Biochemist: Which surface does this antibody Fv cover on its target, the CxxH/CxxC protein from Bacillota?

Target: MDKKEKTIRIEGKDVALHPEHPVRFACMEHADTQIDEYVDEFEAAPDTYRAASIEDDKLDKRCRECGAPAEIALLREKGM

Starting Fv: VH: QITLKESGPTLVKPTQTLTLTCTFSGFSPSVEYIEASWIRQPPGKALEWLASINRRDEKLYNPSLKSRLTVTKDTSKNQVVLTMTNMDPVDTATYYCARLIFSIMVYWGQGTLVTVSS VL: DIQMTQSPSSLSTSVGDRVTITCRASQDVNDFVAWYQQKPGKAPKLLIYDATKLQSGVASRFSGSGSGTDFTFTISSLQPEDVATYFCQQDYYGTWTFGQGTKLEIK

Co-folded model of the target and the binder:
């Protein structure tokens, strides 16, 4: 029970994140690959958002597969 | 590497209900985890968006056609299904499905021509 | 309902020429505009998304610009294989509408 609740700001709203599911980024070309890997690793479907709508300057918004600027954010909202 | 394929009848009589399926294959996540749209195009005319369905099974419909449209997912067959009621000759068009990445129609099926005629 | 007004409706020009096609949205759509190429008998192919971003595998002679209500698609040097109909499309939150298309031909 020592997990801190995490939130991230998306399009002006605070969204509570599932504590055990990371935020990941993908470019358009690798979006489906990254969705598959997310499902394989976490046995859960990610929520998807435009990367630009994620209002957090500490996150590395580059595609996890190839390092190109990301278009899509993959994350898991708490309670979902 | 994703492949989308539309299937269904090529000839429909006026007043009948059209049912089309879009089957996802290749390097694609299960249809359960993705978003998709249906679009149509009358011969020589502009594209017209019909319906979209997201990973949460939330549906959006073209307001001018909403009363006639239903979009659903069949996860056991990895398909997205469009139903359109009360077909009329003006509905003759090529019908496409497309894979949405967020709201962008990135991958399209080849399309299927549906002719509505007596 | 957001309407996309595309111009011109057709265009005939020479190989090597610069081609410019415009779209006007009936309201502000930010930069949520895509451009598609469609060859006869085939499905549309995405070229540009979010007004300016080139889709993977698309030739660099294609480009897009604009924001808000006015959008431009450019082919810097027309090639024979670029003969097609081109469509703009807005995807502003929960709606999708297409322009009427521009048929591009070579003289």
């Amino acid at each position: 029970m020592d997990k801190k609740e995490k939130t991230i700001r998306i399009e002006g709203k605070d969204v509570a994140l599932h504590p055990e599911h990371p935020v990941r980024f993908a470019c358009m070309e690798h979006a489906d690959t990254q969705i598959d890997e997310y499902v394989d690793e976490f046995e859960a479907a990610p929520d998807t958002y435009r990367a630009a709508s994620i209002e957090d300057d500490k996150l590395d918004k580059r595609c996890r597969e190839c390092g190109a600027p990301a278009e899509i954010a993959l994350l898991r909202e708490k309670g979902m | 590497q994703i492949t989308l394929k539309e299937s269904g009848p090529t000839l429909v009589k006026p007043t009948q209900t059209l049912t089309l399926t879009c089957t996802f294959s290749g390097f694609s996540p299960s249809v359960e985890y993705i978003e998709a749209s249906w679009i149509r195009q009358p011969p020589g005319k502009a594209l017209e968006w019909l319906a979209s369905i997201n990973r949460r099974d939330e549906k959006l419909y073209n307001p001018s056609l909403k009363s006639r449209l239903t979009v659903t997912k069949d996860t056991s067959k990895n398909q997205v299904v469009l139903t359109m009621t009360n077909m009329d000759p003006v509905d003759t068009a090529t019908y496409y499905c497309a894979r949405l990445i967020f709201s962008i129609m990135v991958y399209w099926g080849q399309g299927t021509l549906v002719t509505v005629s007596s | 309902d957001i309407q996309m007004t595309q111009s011109p409706s057709s265009l005939s020009t020479s190989v090597g020429d610069r081609v410019t096609i415009t779209c006007r949205a009936s309201q502000d759509v930010n930069d949520f505009v895509a451009w598609y190429q469609q060859k006869p008998g085939k499905a549309p192919k995405l070229l540009i998304y979010d007004a300016t971003k080139l889709q993977s595998g698309v030739a660099s002679r294609f480009s897009g610009s604009g924001s808000g209500t006015d959008f431009t698609f450019t082919i810097s040097s027309l090639q024979p294989e670029d003969v097609a109909t081109y469509f703009c499309q807005q995807d502003y939150y929960g709606t999708w509408t297409f322009g009427q298309g521009t048929k591009l031909e070579i003289k």

Structural biologist: It covers a helix carrying D32, I35 and D36, strand residues including D47, R50, E71 and I72, and loop residues such as M28. Target residues have no prefix, while H: and L: mark the binder's heavy and light chains, each numbered sequentially. All structures and binding outcomes here are computed, not measured.

Biochemist: What does the first step, H:I101Y with L:F32Q, do?

Structural biologist: H:I101 rests against M28, A31 and I72, and L:F32 against R50. The predicted effect is positive, making this the best design so far. The tyrosine keeps those contacts and adds a hydrogen bond to D32, the glutamine still meets R50, and L:Y93 loses its hydrogen bond to E11. This step alone cannot credit either mutation.

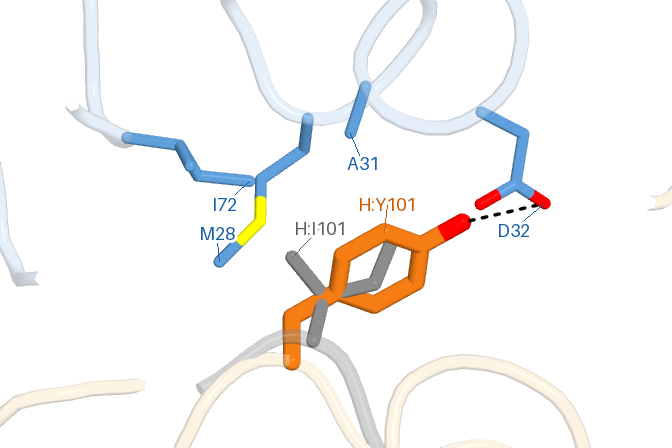
H:I101Y beside M28, A31, D32 and I72, with the old side chain gray, the new one orange and target residues blue. The close-ups each come from a single predicted structure, whose polar contacts are dashed; the text follows the consensus of the predictions, so the two can differ.

Biochemist: And H:Y101G with H:Y107N?

Structural biologist: H:Y101 contacts M28, A31, D32 and I72, while H:Y107 only grazes M28. The result is a large predicted loss. No reliable bound structure emerges, but glycine probably leaves that patch uncovered and loosens CDR-H3. The asparagine may contribute too.

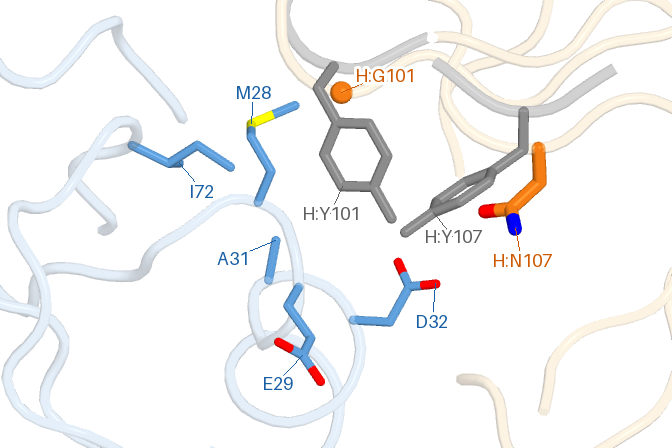
H:Y101G and H:Y107N with M28, E29, A31, D32 and I72.

Biochemist: What about L:D50W, in CDR-L2?

Structural biologist: The aspartate forms a salt bridge with R50, and replacing it this way has a negative predicted effect. Tryptophan lies against R50 and E71. R50 gains a salt bridge to L:D31 but loses its hydrogen bond to H:S103, suggesting that the bulky ring disturbs the arginine's surroundings.

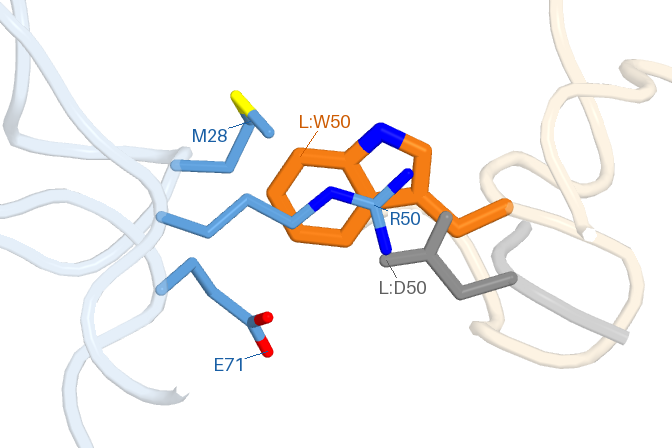
L:D50W with M28, R50 and E71.

Biochemist: How does H:Y101W with H:F102L fare?

Structural biologist: H:Y101 covers the M28 patch and bonds to D32, and its neighbour H:F102 touches T48, Y49, R50 and I72. The pair gives a predicted loss. Tryptophan reaches I35 but lacks the D32 hydrogen bond, while leucine keeps its position's contacts and adds a backbone hydrogen bond to R50. H:P29 and H:R55 both lose some packing, so the larger ring may be displacing the binder.

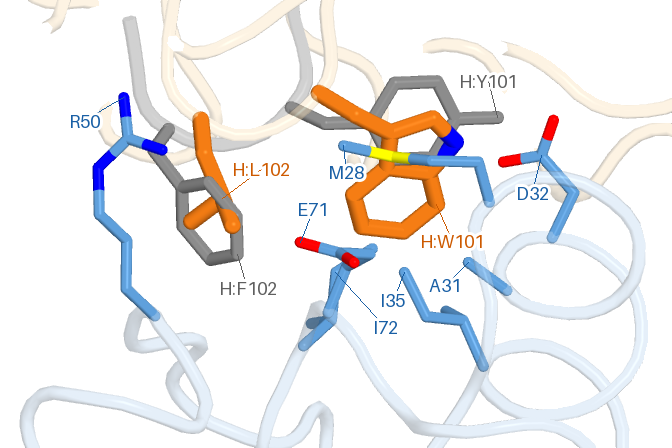
H:Y101W and H:F102L with M28, D32, I35, R50 and I72.

Biochemist: What happens with L:Q32Y, in CDR-L1?

Structural biologist: The glutamine leans on R50. The predicted effect is neutral, so glutamine stays. Tyrosine also meets R50 and hydrogen-bonds to E11, but H:F102 loses contact with T48, and these changes may cancel.

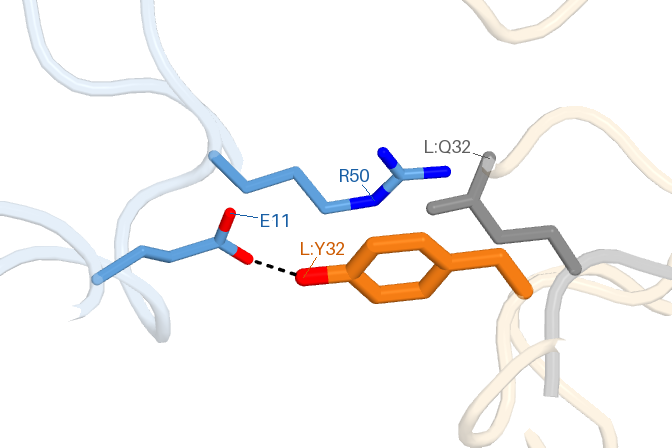
L:Q32Y with E11 and R50.

Biochemist: And H:F102K?

Structural biologist: The phenylalanine spans T48, Y49, R50 and I72. Here the predicted effect is strongly negative. There is no trustworthy model of the complex, but lysine would presumably bury a positive charge beside R50, at a site suited to a nonpolar side chain.

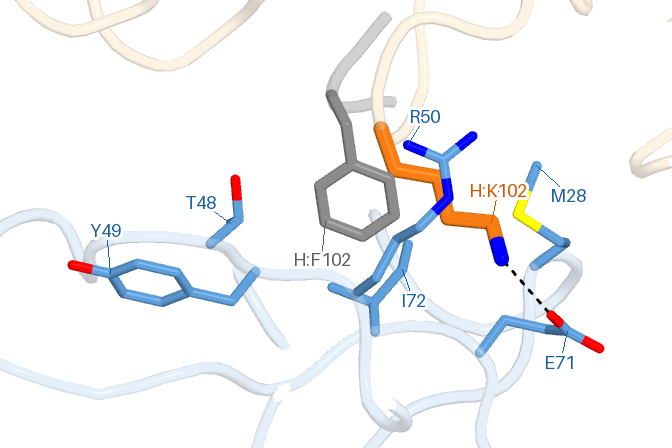
H:F102K with M28, T48, Y49, R50, E71 and I72.

Biochemist: What comes of H:P29L with H:Y101I?

Structural biologist: H:P29, in CDR-H1, sits on the helix at D32, I35 and D36, and H:Y101 touches M28, A31, D32 and I72. There is no clear predicted gain or loss, and the pair is set aside. Leucine trades D32 for V39, and isoleucine also gives up D32. H:S28 gains a hydrogen bond to D36 as H:S103 loses one to R50. The two mutations could be harmless or could offset each other.

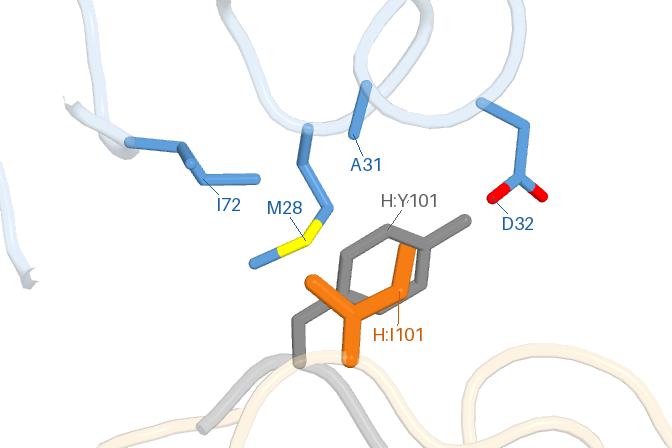
H:Y101I with M28, A31, D32 and I72.

Biochemist: How about H:F27N with L:D91K?

Structural biologist: Both old residues make only glancing contact, H:F27 with D32 and L:D91 with R50. A predicted loss follows. Asparagine hydrogen-bonds to T33, but the new lysine in CDR-L3 lies near R50, as L:K53 now does. Repulsion between positive charges is a plausible cause, though neither mutation is isolated.

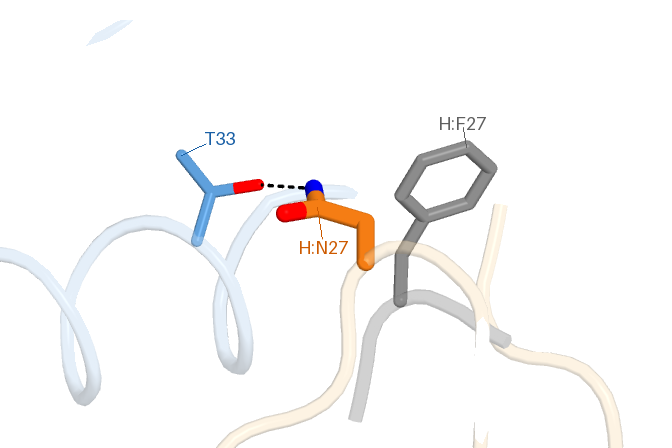
H:F27N with T33.

Biochemist: And H:S28Y with H:Y33L, both in CDR-H1?

Structural biologist: H:S28 brushes D32 and D36, while H:Y33 lies against V39 and A45. The predicted effect is negative. The new tyrosine remains peripheral, and leucine touches I35 instead of V39 and A45. H:P29 loses D36, and H:R55 loses its packing and hydrogen bond with P46, so the H:Y33 ring may help seat its neighbours.

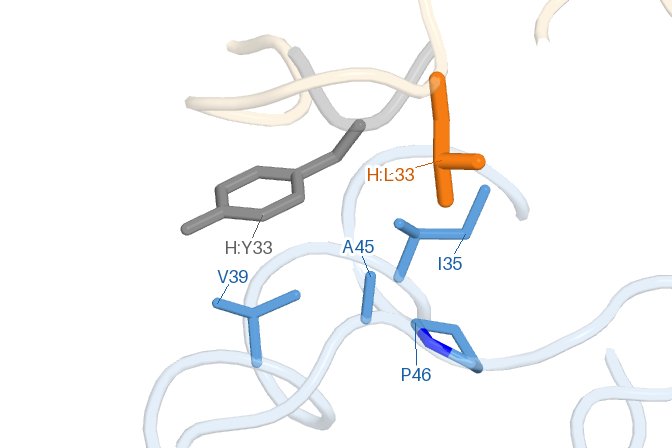
H:Y33L with I35, V39, A45 and P46.

Biochemist: What does H:Y101I do alone?

Structural biologist: It removes the tyrosine that covers M28, A31 and I72 and bonds to D32. This brings a predicted gain and becomes the best design so far. Isoleucine keeps the three nonpolar contacts without D32, so a compact fit seems to matter more than that hydrogen bond. Only L:F32Q now differs from the start, which credits it with the first step's gain, although its contacts don't explain why. The comparison also suggests that H:P29L cancels the benefit of isoleucine.

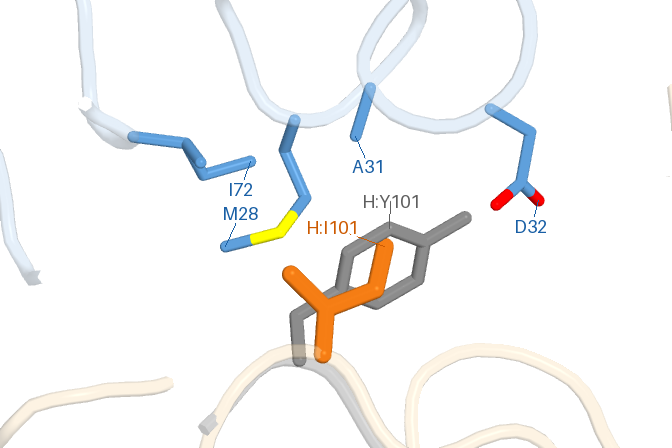
H:Y101I with M28, A31, D32 and I72.

Biochemist: What about L:D50E?

Structural biologist: The aspartate pairs with R50 while sitting near the like-charged E71. Predicted binding is essentially unchanged, and aspartate stays. Glutamate has the same attraction and repulsion, so there appears to be room for its extra carbon.

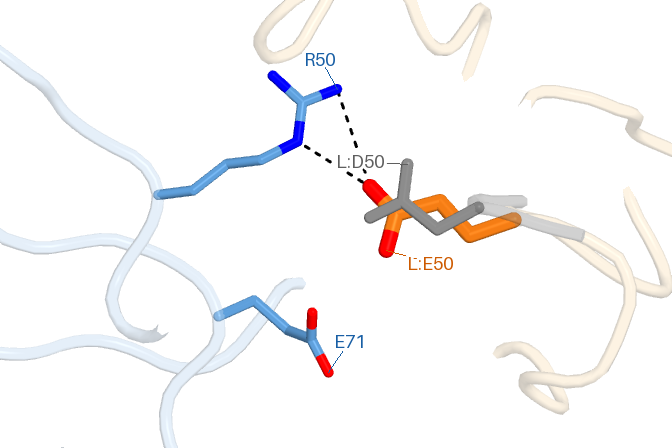
L:D50E with R50 and E71.

Biochemist: And H:F102W with H:I104V?

Structural biologist: H:F102 now touches T48, Y49, R50, E71 and I72, while H:I104 skims M28 and R50. The predicted loss is large. Tryptophan loses E71 and I72, and valine settles against M28. The bigger ring may fit poorly against the strands, though the valine could share responsibility.

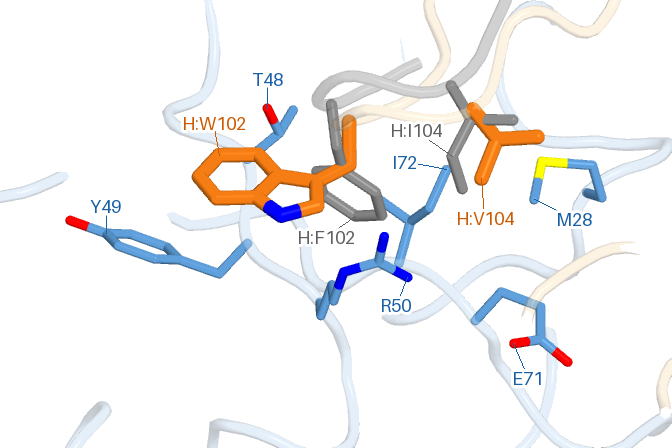
H:F102W and H:I104V with M28, T48, Y49, R50, E71 and I72.

Biochemist: How does L:Y49K with L:D91Q turn out?

Structural biologist: L:Y49, a framework residue, contacts M28 and E71 and hydrogen-bonds to the latter. L:D91 hardly reaches R50. The predicted effect is strongly negative. With no dependable structure to inspect, I can only infer that losing the aromatic cover on M28, the negative charge near R50, or both is costly.

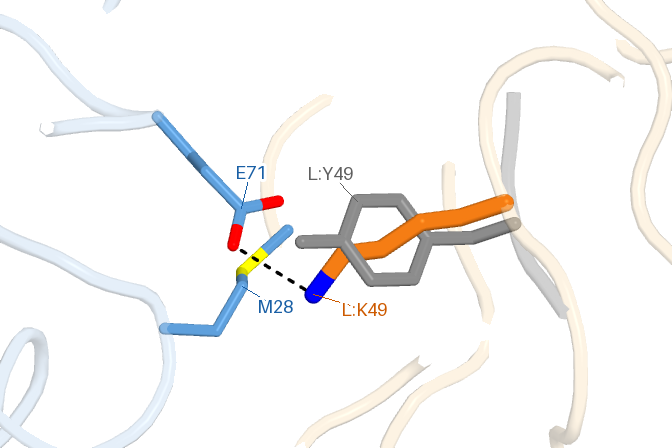
L:Y49K with M28 and E71.

Biochemist: What if the mutation is L:D91E?

Structural biologist: Again the aspartate starts in marginal contact with R50. The step gives a predicted loss. Glutamate forms a salt bridge with R50, so the contacts don't account for this. Holding a longer, more flexible side chain in place may cost more than the bridge returns.

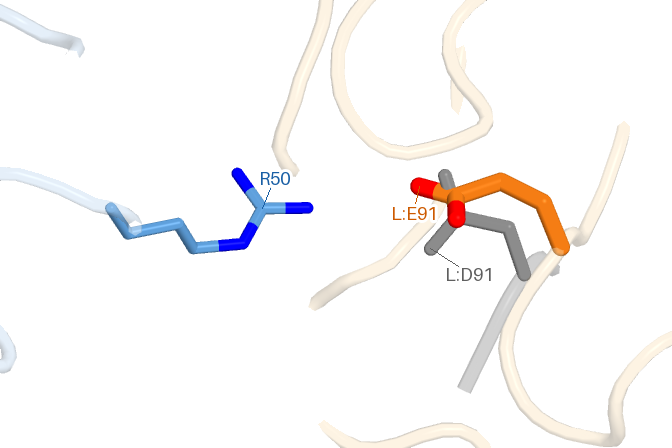
L:D91E with R50.

Biochemist: And H:R99Y, in CDR-H3?

Structural biologist: The arginine makes a salt bridge with D32. The predicted effect is negative. Tyrosine touches D32 without complementing its charge, and H:P29 loses D32 and I35. Despite new contacts with A44 and E29 elsewhere, the bridge seems to help hold the binder against the helix.

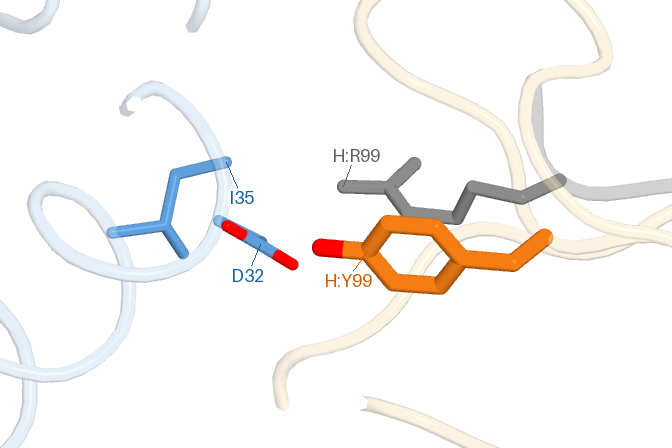
H:R99Y with D32 and I35.

Biochemist: What does H:P29Y do?

Structural biologist: Proline rests on D32, I35 and D36. The predicted effect is neutral, so it is retained. Tyrosine hydrogen-bonds to D32, and both its backbone and H:S28 bond to D36. However, H:Y33 loses V39 and H:R56 loses its salt bridge to D47, which may offset the new bonds.

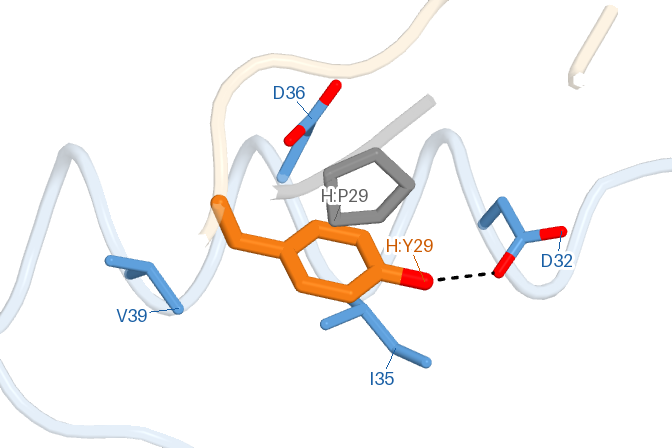
H:P29Y with D32, I35, D36 and V39.

Biochemist: How about H:R55H with H:F102I?

Structural biologist: H:R55, in CDR-H2, forms a salt bridge with D47 and a hydrogen bond to the P46 backbone. H:F102 covers T48, Y49, R50, E71 and I72. The pair yields a large predicted gain and is now the best design so far. Histidine keeps the P46 bond, hydrogen-bonds to D47 and adds contact with A45. Isoleucine exchanges E71 for M28 and gains a backbone hydrogen bond to R50. Smaller side chains may let both loops fit more snugly, but their contributions cannot be separated.

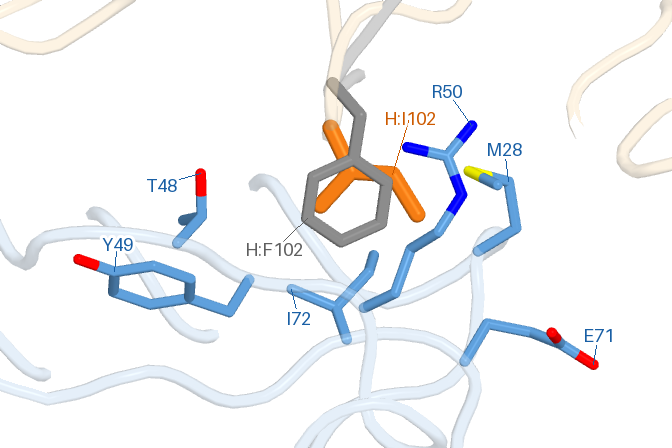
H:F102I with M28, T48, Y49, R50, E71 and I72.

Biochemist: And L:D50T?

Structural biologist: The aspartate lies against R50 in a salt bridge, still close to E71. Neither a predicted gain nor a loss results, and aspartate stays. Threonine hydrogen-bonds to R50, and relief from E71's repulsion may compensate for the missing bridge.

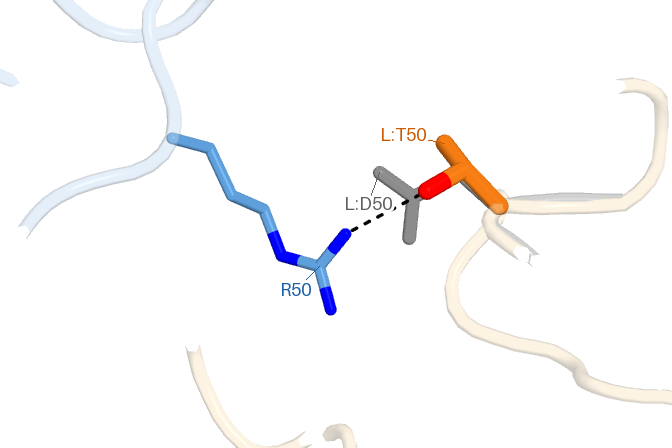
L:D50T with R50.

Biochemist: Which design ranks best overall?

Structural biologist: The one carrying H:R55H, H:F102I and L:F32Q, with a confidently modelled interface and a large predicted gain over the start.

Its sequence: VH: QITLKESGPTLVKPTQTLTLTCTFSGFSPSVEYIEASWIRQPPGKALEWLASINHRDEKLYNPSLKSRLTVTKDTSKNQVVLTMTNMDPVDTATYYCARLIISIMVYWGQGTLVTVSS VL: DIQMTQSPSSLSTSVGDRVTITCRASQDVNDQVAWYQQKPGKAPKLLIYDATKLQSGVASRFSGSGSGTDFTFTISSLQPEDVATYFCQQDYYGTWTFGQGTKLEIK

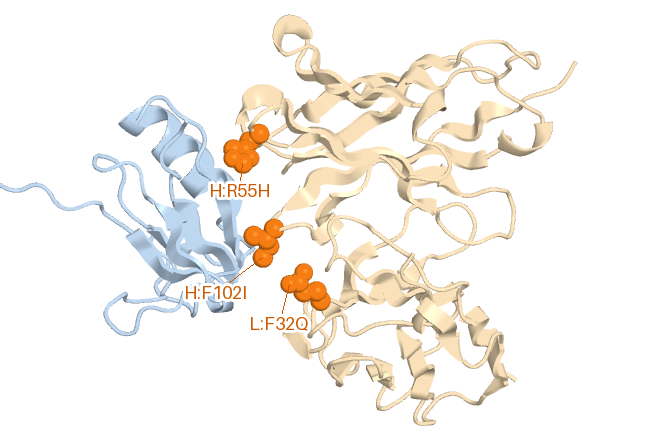
The final complex, with the target pale blue, the binder pale orange and side chains that differ from the start as orange spheres.

Biochemist: So what does this target want from a binder?

Structural biologist: The predictions favor compact nonpolar side chains at the centre, with H:I101 on M28, A31 and I72, and H:I102 across the neighbouring strands. Around them, they favor H:R99 paired with D32, H:H55 bonding to P46 and D47, and the aromatic rings of H:Y33 on V39 and A45 and L:Y49 on M28 and E71. The evidence for H:I102, H:H55 and both tyrosines comes from paired mutations. The best design also retains salt bridges from H:R56 to D47 and from L:K53 to E71.

Near R50, the predictions favor the short acid L:D91, and L:Q32 or a tyrosine there over phenylalanine, while L:D50 can give way to glutamate or threonine. They disfavor lysine near R50 and tryptophan in place of L:D50. Variants with tryptophan at either central position, or glycine in place of H:I101, also rank lower, each alongside another mutation. An added hydrogen bond or salt bridge does not reliably improve predicted binding, and how well the side chain fits appears to matter more.